# Substitutions in an antibody Fv against antitoxin PezA

One glutamate stood out on the bacterial antitoxin PezA: it sat in a loop just past a helix, salt-bridged to an arginine from each chain of the starting antibody.

Target sequence: MAKGIENRARSPPAVFDFATSQIQKHGGTKMYYDLIESGKRIKALRKEHGLTQEQLAEQLGVAANTIARIETGNRGISIDLAIELVVRFETTLDYIFLGRE

Starting antibody: VH: QVQLQQSGPRLVRPSQTLSLTCAISGDSVSSPIVTWSWIRQSPSRGLEWLGRTYVLYGKYNDYAVSVKSRITVNPDTSRNQFTLQLNSVTPEDTALYYCARFEWFRTSSGKKQIEYWGQGTLVTVSS VL: QSALTQPASVSGSPGQSITISCTGTSSNIEDHNYVNWYQQHPDKAPKVLLYEVSKRASGVSSRFSGSKSGNTASLTISGLQAEDQADYHCSSRDSNNLWVFGGGTKLTVL

Modelled complex:
């Protein structure tokens, strides 16, 4: 099951685990940071706002390849950059990181 | 229900600072899912969005490029209001000024849009 | 001038349909769907009619509809009524996600 957080290890279930273990989404309120799913949400938000990766990168002061790697889940996003996205896309950290609406 | 009540002087001389206040009832200026804007309206320019303030994971402001060097919008939590200051005014700043509460967009599954506007304050900039 | 271009006035007779255009650029009209329309009666604040191009705000009659093609958004009012006489404004977001407005259109019901 696995992928997700860059292995902080021990995902002790008690912290955010409100449901069970197989992998599925849910029906529960089980929440975890999944870089690939977070990157997909960021990509969808960017496209919804009519921006290319290059345009978003310019607005955020990062390289376009940084946006591309975040969107594919090949790189995590820093808290500071995530807050910039919250402001620019008028969304929330819960949505960006966890998919919670 | 949310209501916005505006106050401030209606005549300001050129080169002075225009200051307006928008008092909020039925909501908090610190509400994390809304933004607090100033918009003005004149016959020559129509509606013109000036700027906003909002409290999210910190205090934030956005300002229109046309006024960015002269404008300040501040929340006042203790009085539950927010203010507009526009420095160095000229007669071209003569307009009907509105404050407004706009909802924060969240995702593609957003809600129906609800907006609240103040009653408007006509400000004349003249000698 | 206004970032979005609207005709200064339009007119129609009761029962007719009329359309008000709002023309911008790729970055503020074509590339996204954050176009709003507002109705403003004399001495009143603007009231949102449509958001996201075509979605009606709460309590807004289905006689009001919206669409977008290329760099132009359109508000259509069908079955025109006397109380539709008002100013109509479009708004959108620029490439920095900040609001821009059209110059406004005065609708006269004959």
């Amino acid at each position: 099951m696995a992928k997700g957080i860059e292995n902080r290890a021990r995902s002790p279930p008690a912290v955010f685990d409100f449901a069970t273990s197989q992998i599925q989404k849910h029906g529960g309120t089980k929440m975890y940071y999944d870089l690939i799913e977070s990157g997909k949400r960021i990509k969808a938000l960017r496209k919804e706002h009519g921006l290319t990766q290059e345009q978003l990168a310019e607005q955020l002061g990062v390289a376009a390849n940084t946006i591309a790697r975040i969107e594919t889940g090949n790189r995590g996003i820093s808290i500071d950059l995530a807050i910039e996205l919250v402001v620019r896309f008028e969304t929330t950290l819960d949505y960006i990181f966890l998919g919670r609406e | 229900q949310v209501q916005l009540q505006q106050s401030g002087p209606r005549l300001v001389r050129p080169s002075q600072t225009l200051s307006l206040t928008c008092a909020i009832s039925g909501d908090s200026v610190s509400s994390p899912i809304v933004t607090w804007s100033w918009i003005r309206q004149s016959p020559s320019r129509g509606l013109e969005w000036l700027g906003r303030t909002y409290v999210l994971y910190g205090k934030y402001n956005d300002y229109a490029v046309s006024v960015k060097s002269r404008i300040t919008v501040n929340p006042d939590t203790s009085r539950n209001q927010f203010t507009l200051q526009l420095n160095s005014v000229t007669p071209e700043d003569t307009a009907l000024y509105y404050c407004a509460r706009f909802e924060w967009f969240r995702t593609s599954s957003g809600k129906k849009q609800i907006e609240y506007w103040g009653q408007g304050t006509l400000v004349t900039v003249s000698s | 001038q206004s970032a979005l271009t609207q005709p200064a006035s339009v007119s129609g007779s009761p029962g007719q349909s009329i359309t008000i255009s709002c023309t911008g650029t790729s970055s503020n009209i074509e590339d996204h769907n954050y176009v709003n329309w507002y109705q403003q009666h004399p001495d009143k604040a603007p009231k949102v009619l449509l958001y996201e191009v075509s979605k009606r705000a709460s309590g807004v009659s289905s006689r009001f509809s919206g669409s977008k093609s290329g760099n132009t958004a359109s508000l259509t009012i069908s079955g025109l009524q006397a109380e539709d006489q008002a100013d109509y404004h479009c708004s959108s977001r620029d490439s920095n996600n900040l609001w821009v407005f059209g110059g406004g259109t005065k609708l006269t019901v004959l």

All structures and binding outcomes here were computed, and none was measured. H: and L: mark the antibody's heavy and light chains, unprefixed residues belong to PezA, and numbering is sequential along each chain. Each variant was built on and compared with the reference, the best design up to that point.

## L:His32→Glu

With L:His32→Glu, predicted binding went down sharply. The CDR-L1 histidine had rested against His49, whereas the variant could not be placed reliably on the target. Losing the ring may have mattered, as may bringing a negative charge near Glu48.

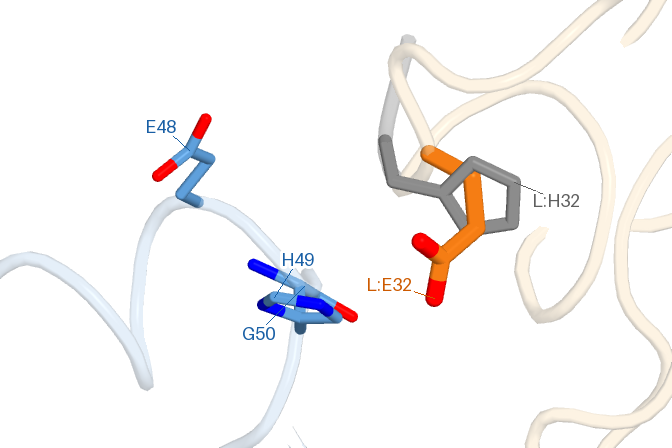
L:His32→Glu overlaid on the reference pose, with the old side chain gray, the new one orange, and target residues Glu48, His49 and Gly50 blue. Only one of the repeated predictions is pictured each time, with dashes for its possible hydrogen bonds; the text goes by what most predictions agree on, which may be fewer bonds.

## H:Arg106→Ser

For H:Arg106→Ser, the computed consequence was weaker binding. The CDR-H3 arginine had shared a backbone hydrogen bond with Glu90, which serine only grazed. The antibody shifted, and H:Leu56 left Val86. The long side chain may have helped position the loop's backbone.

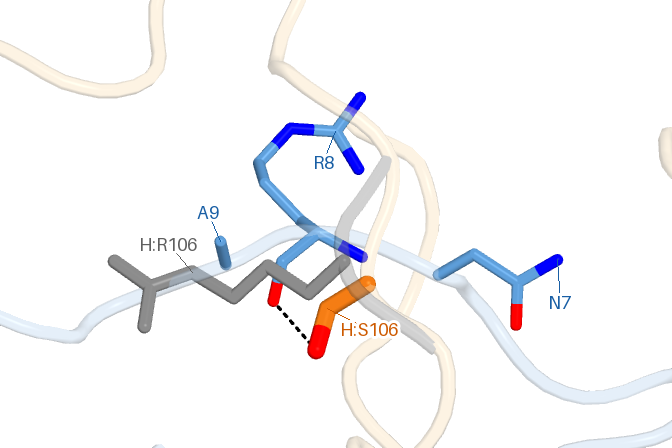
H:Arg106→Ser near Asn7, Arg8 and Ala9, with the reference overlaid on the variant's pose.

## H:Tyr54→Glu

Adding H:Tyr54→Glu was predicted to weaken binding. This CDR-H2 tyrosine had covered Val87, and no dependable pose emerged with glutamate. A carboxylate was probably a poor partner for that nonpolar patch of helix.

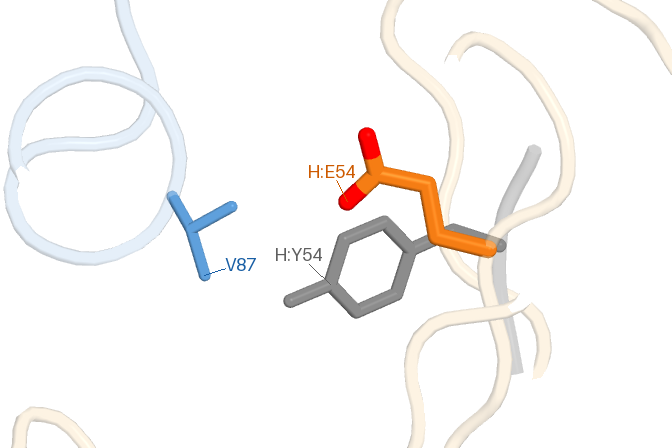
H:Tyr54→Glu beside Val87, overlaid on the reference pose.

## H:Trp104→Phe

Against the reference, H:Trp104→Phe gave a better predicted binder. In CDR-H3, tryptophan had touched Val86, Val87 and Glu90 and hydrogen-bonded to the Thr91 backbone. Phenylalanine lay against Glu90 and Thr91, while H:Tyr57 gained contact with Ile83 and H:Leu56 lost Val86. The smaller ring perhaps let the loops settle more comfortably, outweighing the lost hydrogen bond. This variant became the reference.

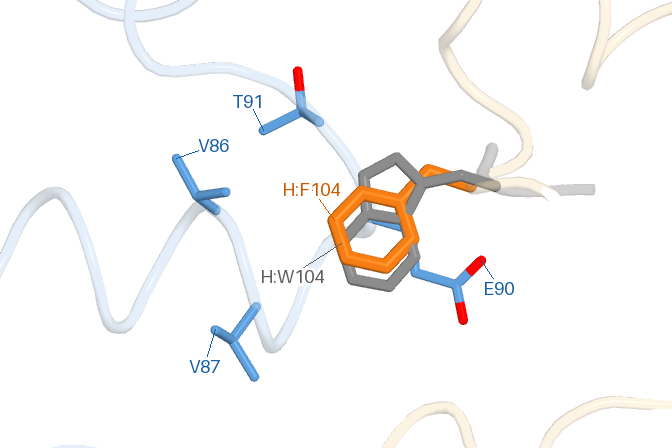
H:Trp104→Phe with Val86, Val87, Glu90 and Thr91.

## H:Phe104→Asn

Modelled binding went down with H:Phe104→Asn. Unlike the ring against Glu90 and Thr91, asparagine made no lasting contact, and H:Phe105 came away from His49. New hydrogen bonds from H:Ser108 to Glu101 apparently could not compensate. Asparagine seemed too small and polar for this position, so phenylalanine stayed.

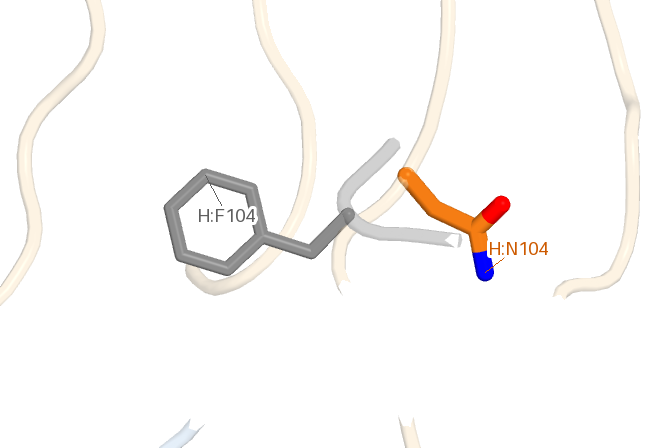
H:Phe104→Asn, with the reference overlaid on the variant's pose and no target residue near enough to draw.

## H:Ile33→Leu

The predicted effect of H:Ile33→Leu was improved binding. Isoleucine in CDR-H1 had only brushed Thr92, whereas leucine packed against it, and H:Arg106 gained a salt bridge to Glu101. The two side chains are isomers, so moving the branch point outward probably improved the fit. The substitution was carried forward.

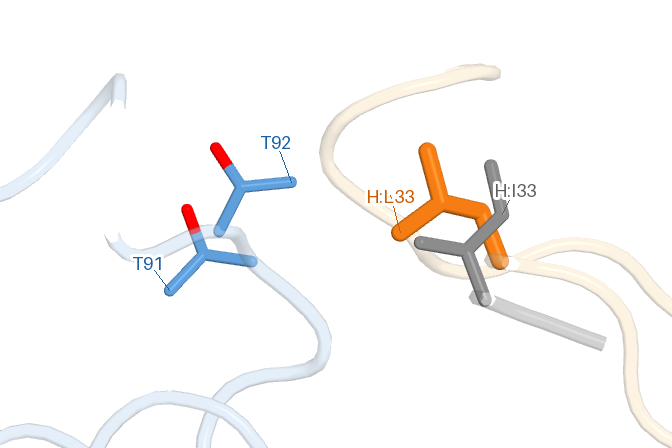
H:Ile33→Leu with Thr91 and Thr92.

## H:Phe105→Glu

Introducing H:Phe105→Glu made computed binding weaker. Like phenylalanine at this CDR-H3 position, glutamate lay against Glu90 and made a backbone hydrogen bond with it. It added a hydrogen bond to His49, but also put its negative charge beside that of Glu90. Repulsion and the missing ring plausibly outweighed the new bond.

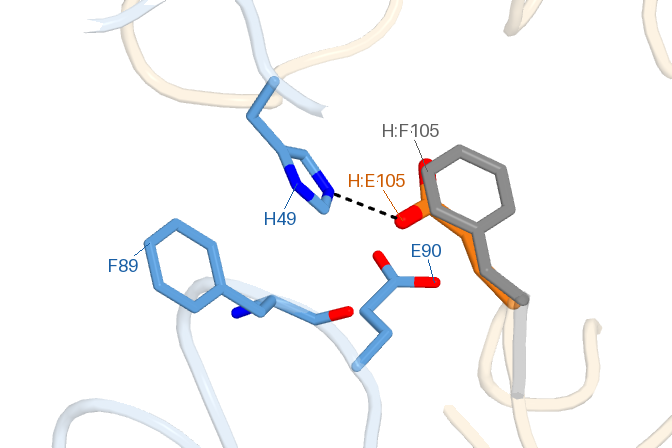
H:Phe105→Glu with His49, Phe89 and Glu90.

## L:Tyr34→Leu

Compared with the reference, L:Tyr34→Leu left predicted binding about the same. Leucine preserved this CDR-L1 position's contact with His49 but gave up the hydrogen bond to Glu48, while H:Arg106 picked up Leu45. That bond may have been worth little, or its loss was offset. The reference kept tyrosine.

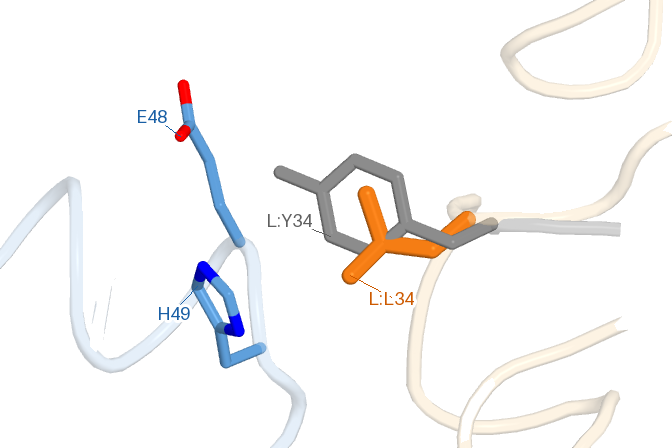
L:Tyr34→Leu with Glu48 and His49.

## L:Arg93→Tyr

With L:Arg93→Tyr, computed binding fell steeply. The CDR-L3 arginine had supplied one of the salt bridges to Glu90, and tyrosine found no stable partner. A carboxylate enclosed in an interface generally needs compensating charge or hydrogen bonds, which likely explained the cost.

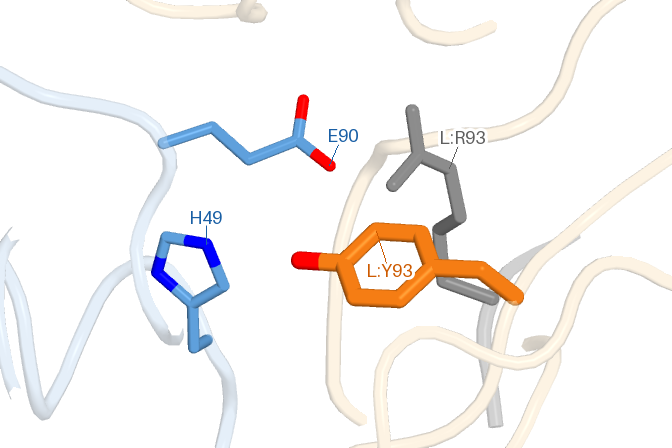
L:Arg93→Tyr with His49 and Glu90.

## H:Phe105→Asp

For H:Phe105→Asp, the modelled result was poorer binding. Aspartate retained packing and a backbone hydrogen bond with Glu90 but, like glutamate, replaced the ring with a like charge. New contacts from H:Arg106 to Leu45 and L:Asn96 to Gln59 did not rescue it. Shortening the acid apparently left the mismatch unresolved.

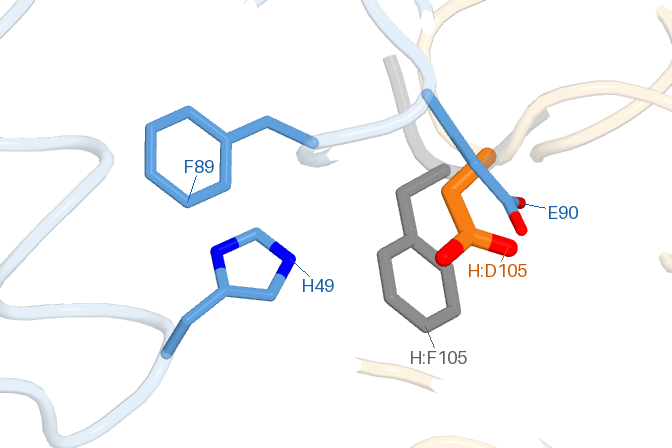
H:Phe105→Asp with His49, Phe89 and Glu90.

## L:Ser95→Thr

Adding L:Ser95→Thr made essentially no difference to predicted binding. Both residues reached Gln59 through a backbone hydrogen bond, which may explain why this CDR-L3 position tolerated an extra methyl group. H:Phe104 lost contact with Thr91 without evident cost. Serine was retained.

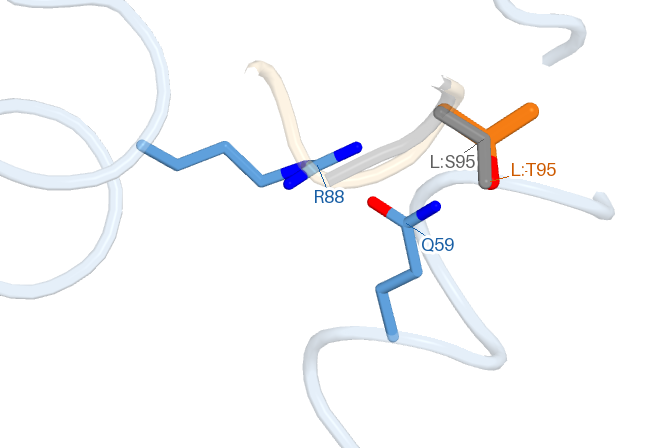
L:Ser95→Thr with Gln59 and Arg88.

## H:Arg106→Val

Against the reference, H:Arg106→Val gave a far poorer predicted binder. Besides its backbone bond with Glu90, the arginine by now lay along Thr91 and Tyr95 and paired with Glu101. The valine variant had no trustworthy pose. Like serine, valine presumably lacked the reach and charge to anchor the loop.

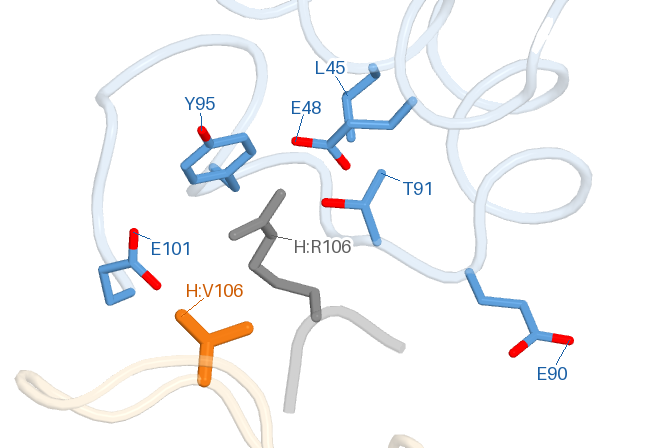
H:Arg106→Val overlaid on the reference pose, with Leu45, Glu48, Glu90, Thr91, Tyr95 and Glu101.

## L:Asn97→Lys

Modelled binding dropped a long way with L:Asn97→Lys. The CDR-L3 asparagine had hydrogen-bonded to the Arg88 backbone, but lysine held no consistent contact. L:Ser95 traded its Gln59 bond for contact with Leu51, and H:Phe104 left Thr91. A longer, positive side chain probably fitted badly beside Arg88.

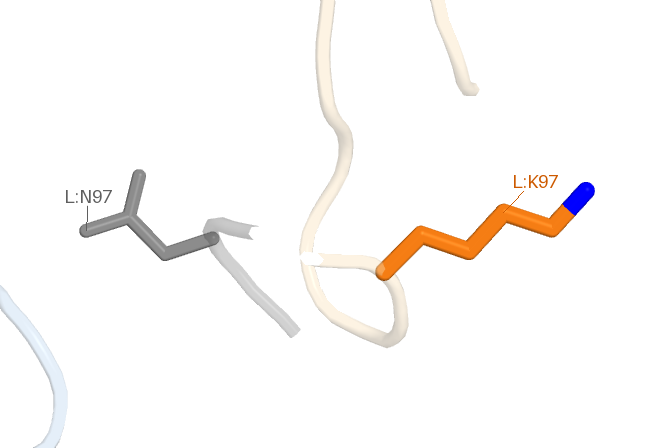
L:Asn97→Lys, with the reference overlaid on the variant's pose and no target residue within drawing range.

## L:Asn33→Tyr

The computed consequence of L:Asn33→Tyr was tighter binding. Asparagine in CDR-L1 had made no persistent contact, whereas tyrosine leaned on Glu48 and their backbones hydrogen-bonded. L:Asp31 also formed a backbone bond with Gly50, and H:Arg106 reached Leu45. The larger side chain may have drawn CDR-L1 into register with the target. This variant became the reference.

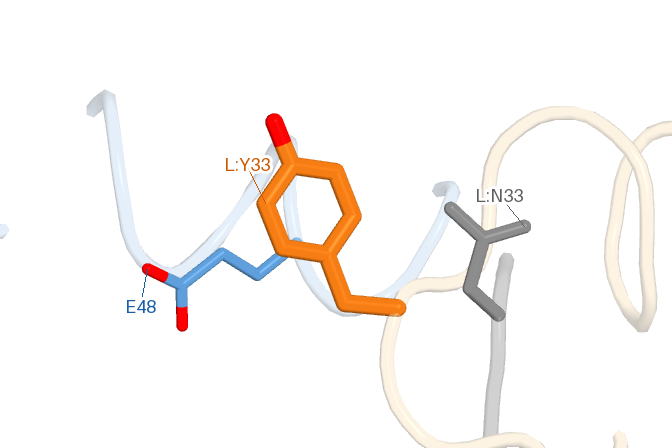
L:Asn33→Tyr beside Glu48.

## L:His32→Asn

Introducing L:His32→Asn was predicted to make binding much weaker. Asparagine still touched His49, although H:Arg106 lost Leu45 and L:Asn97 no longer packed against Arg88. These changes did not fully explain so large a drop. Together with the glutamate variant, the result suggested that the histidine ring itself mattered.

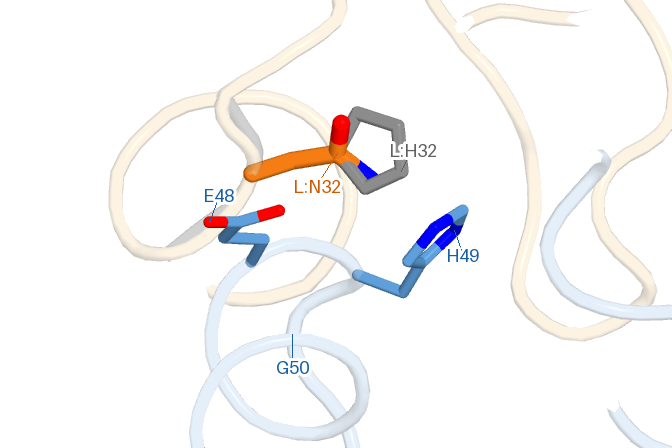
L:His32→Asn with Glu48, His49 and Gly50.

## H:Phe105→Arg

Relative to the reference, H:Phe105→Arg left a much poorer modelled binder. Arginine kept the packing and backbone pairing with Glu90 but lacked phenylalanine's contact with His49. Arg88 lost its bond to L:Ser95 and its packing with L:Asn97, although H:Tyr54 regained Val87. With both charges disfavored, the position seemed to need a neutral ring.

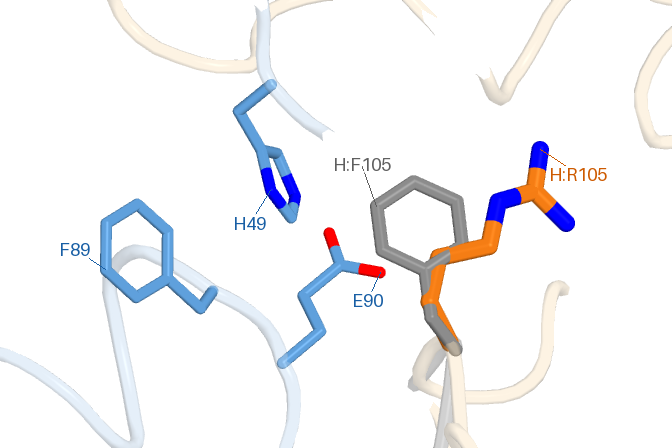
H:Phe105→Arg with His49, Phe89 and Glu90.

## L:Tyr33→Arg

With L:Tyr33→Arg, predicted binding stayed about level. Arginine preserved tyrosine's backbone bond and packing with Glu48 and added a salt bridge to it. The cost of stripping water from the charges may have cancelled that gain. The reference kept tyrosine.

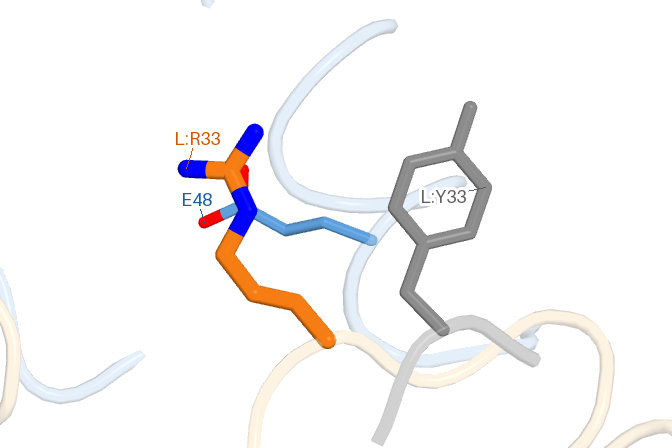
L:Tyr33→Arg beside Glu48.

## H:Ile33→Leu + H:Trp104→Phe + L:Asn33→Tyr

The best design overall combined these three substitutions. It was predicted to bind far better than the starting antibody, and its interface was modelled with confidence.

Final antibody: VH: QVQLQQSGPRLVRPSQTLSLTCAISGDSVSSPLVTWSWIRQSPSRGLEWLGRTYVLYGKYNDYAVSVKSRITVNPDTSRNQFTLQLNSVTPEDTALYYCARFEFFRTSSGKKQIEYWGQGTLVTVSS VL: QSALTQPASVSGSPGQSITISCTGTSSNIEDHYYVNWYQQHPDKAPKVLLYEVSKRASGVSSRFSGSKSGNTASLTISGLQAEDQADYHCSSRDSNNLWVFGGGTKLTVL

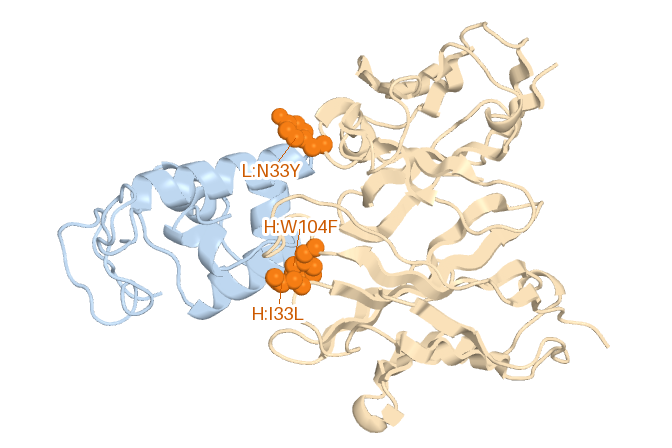
The whole complex, with PezA pale blue, the antibody pale orange and the substituted side chains as orange spheres.

## What PezA wanted from a binder

The predictions favored surrounding Glu90 with positive charge from H:Arg52 and L:Arg93 and phenyl rings from H:Phe104 and H:Phe105. They also favored the long, positive H:Arg106 reaching Glu48 and Glu101, and the nonpolar H:Leu33 against Thr92. H:Tyr57 and H:Tyr60 covered the helix at Ile83, Val86 and Val87, although they, like H:Arg52, were never varied.

On the light chain, the models preferred the ring of L:His32 against His49, the short amide of L:Asn97 at Arg88, and a large residue at L:33, either tyrosine or arginine, against Glu48. Leucine at L:34 and threonine at L:95 were tolerated.

The predictions argued against either charge at H:105, an acid at H:54, lysine at L:97, small side chains at H:104 or H:106, and giving up L:His32 or L:Arg93. A new hydrogen bond or salt bridge did not guarantee better predicted binding, whereas every retained substitution brought new packing against the target.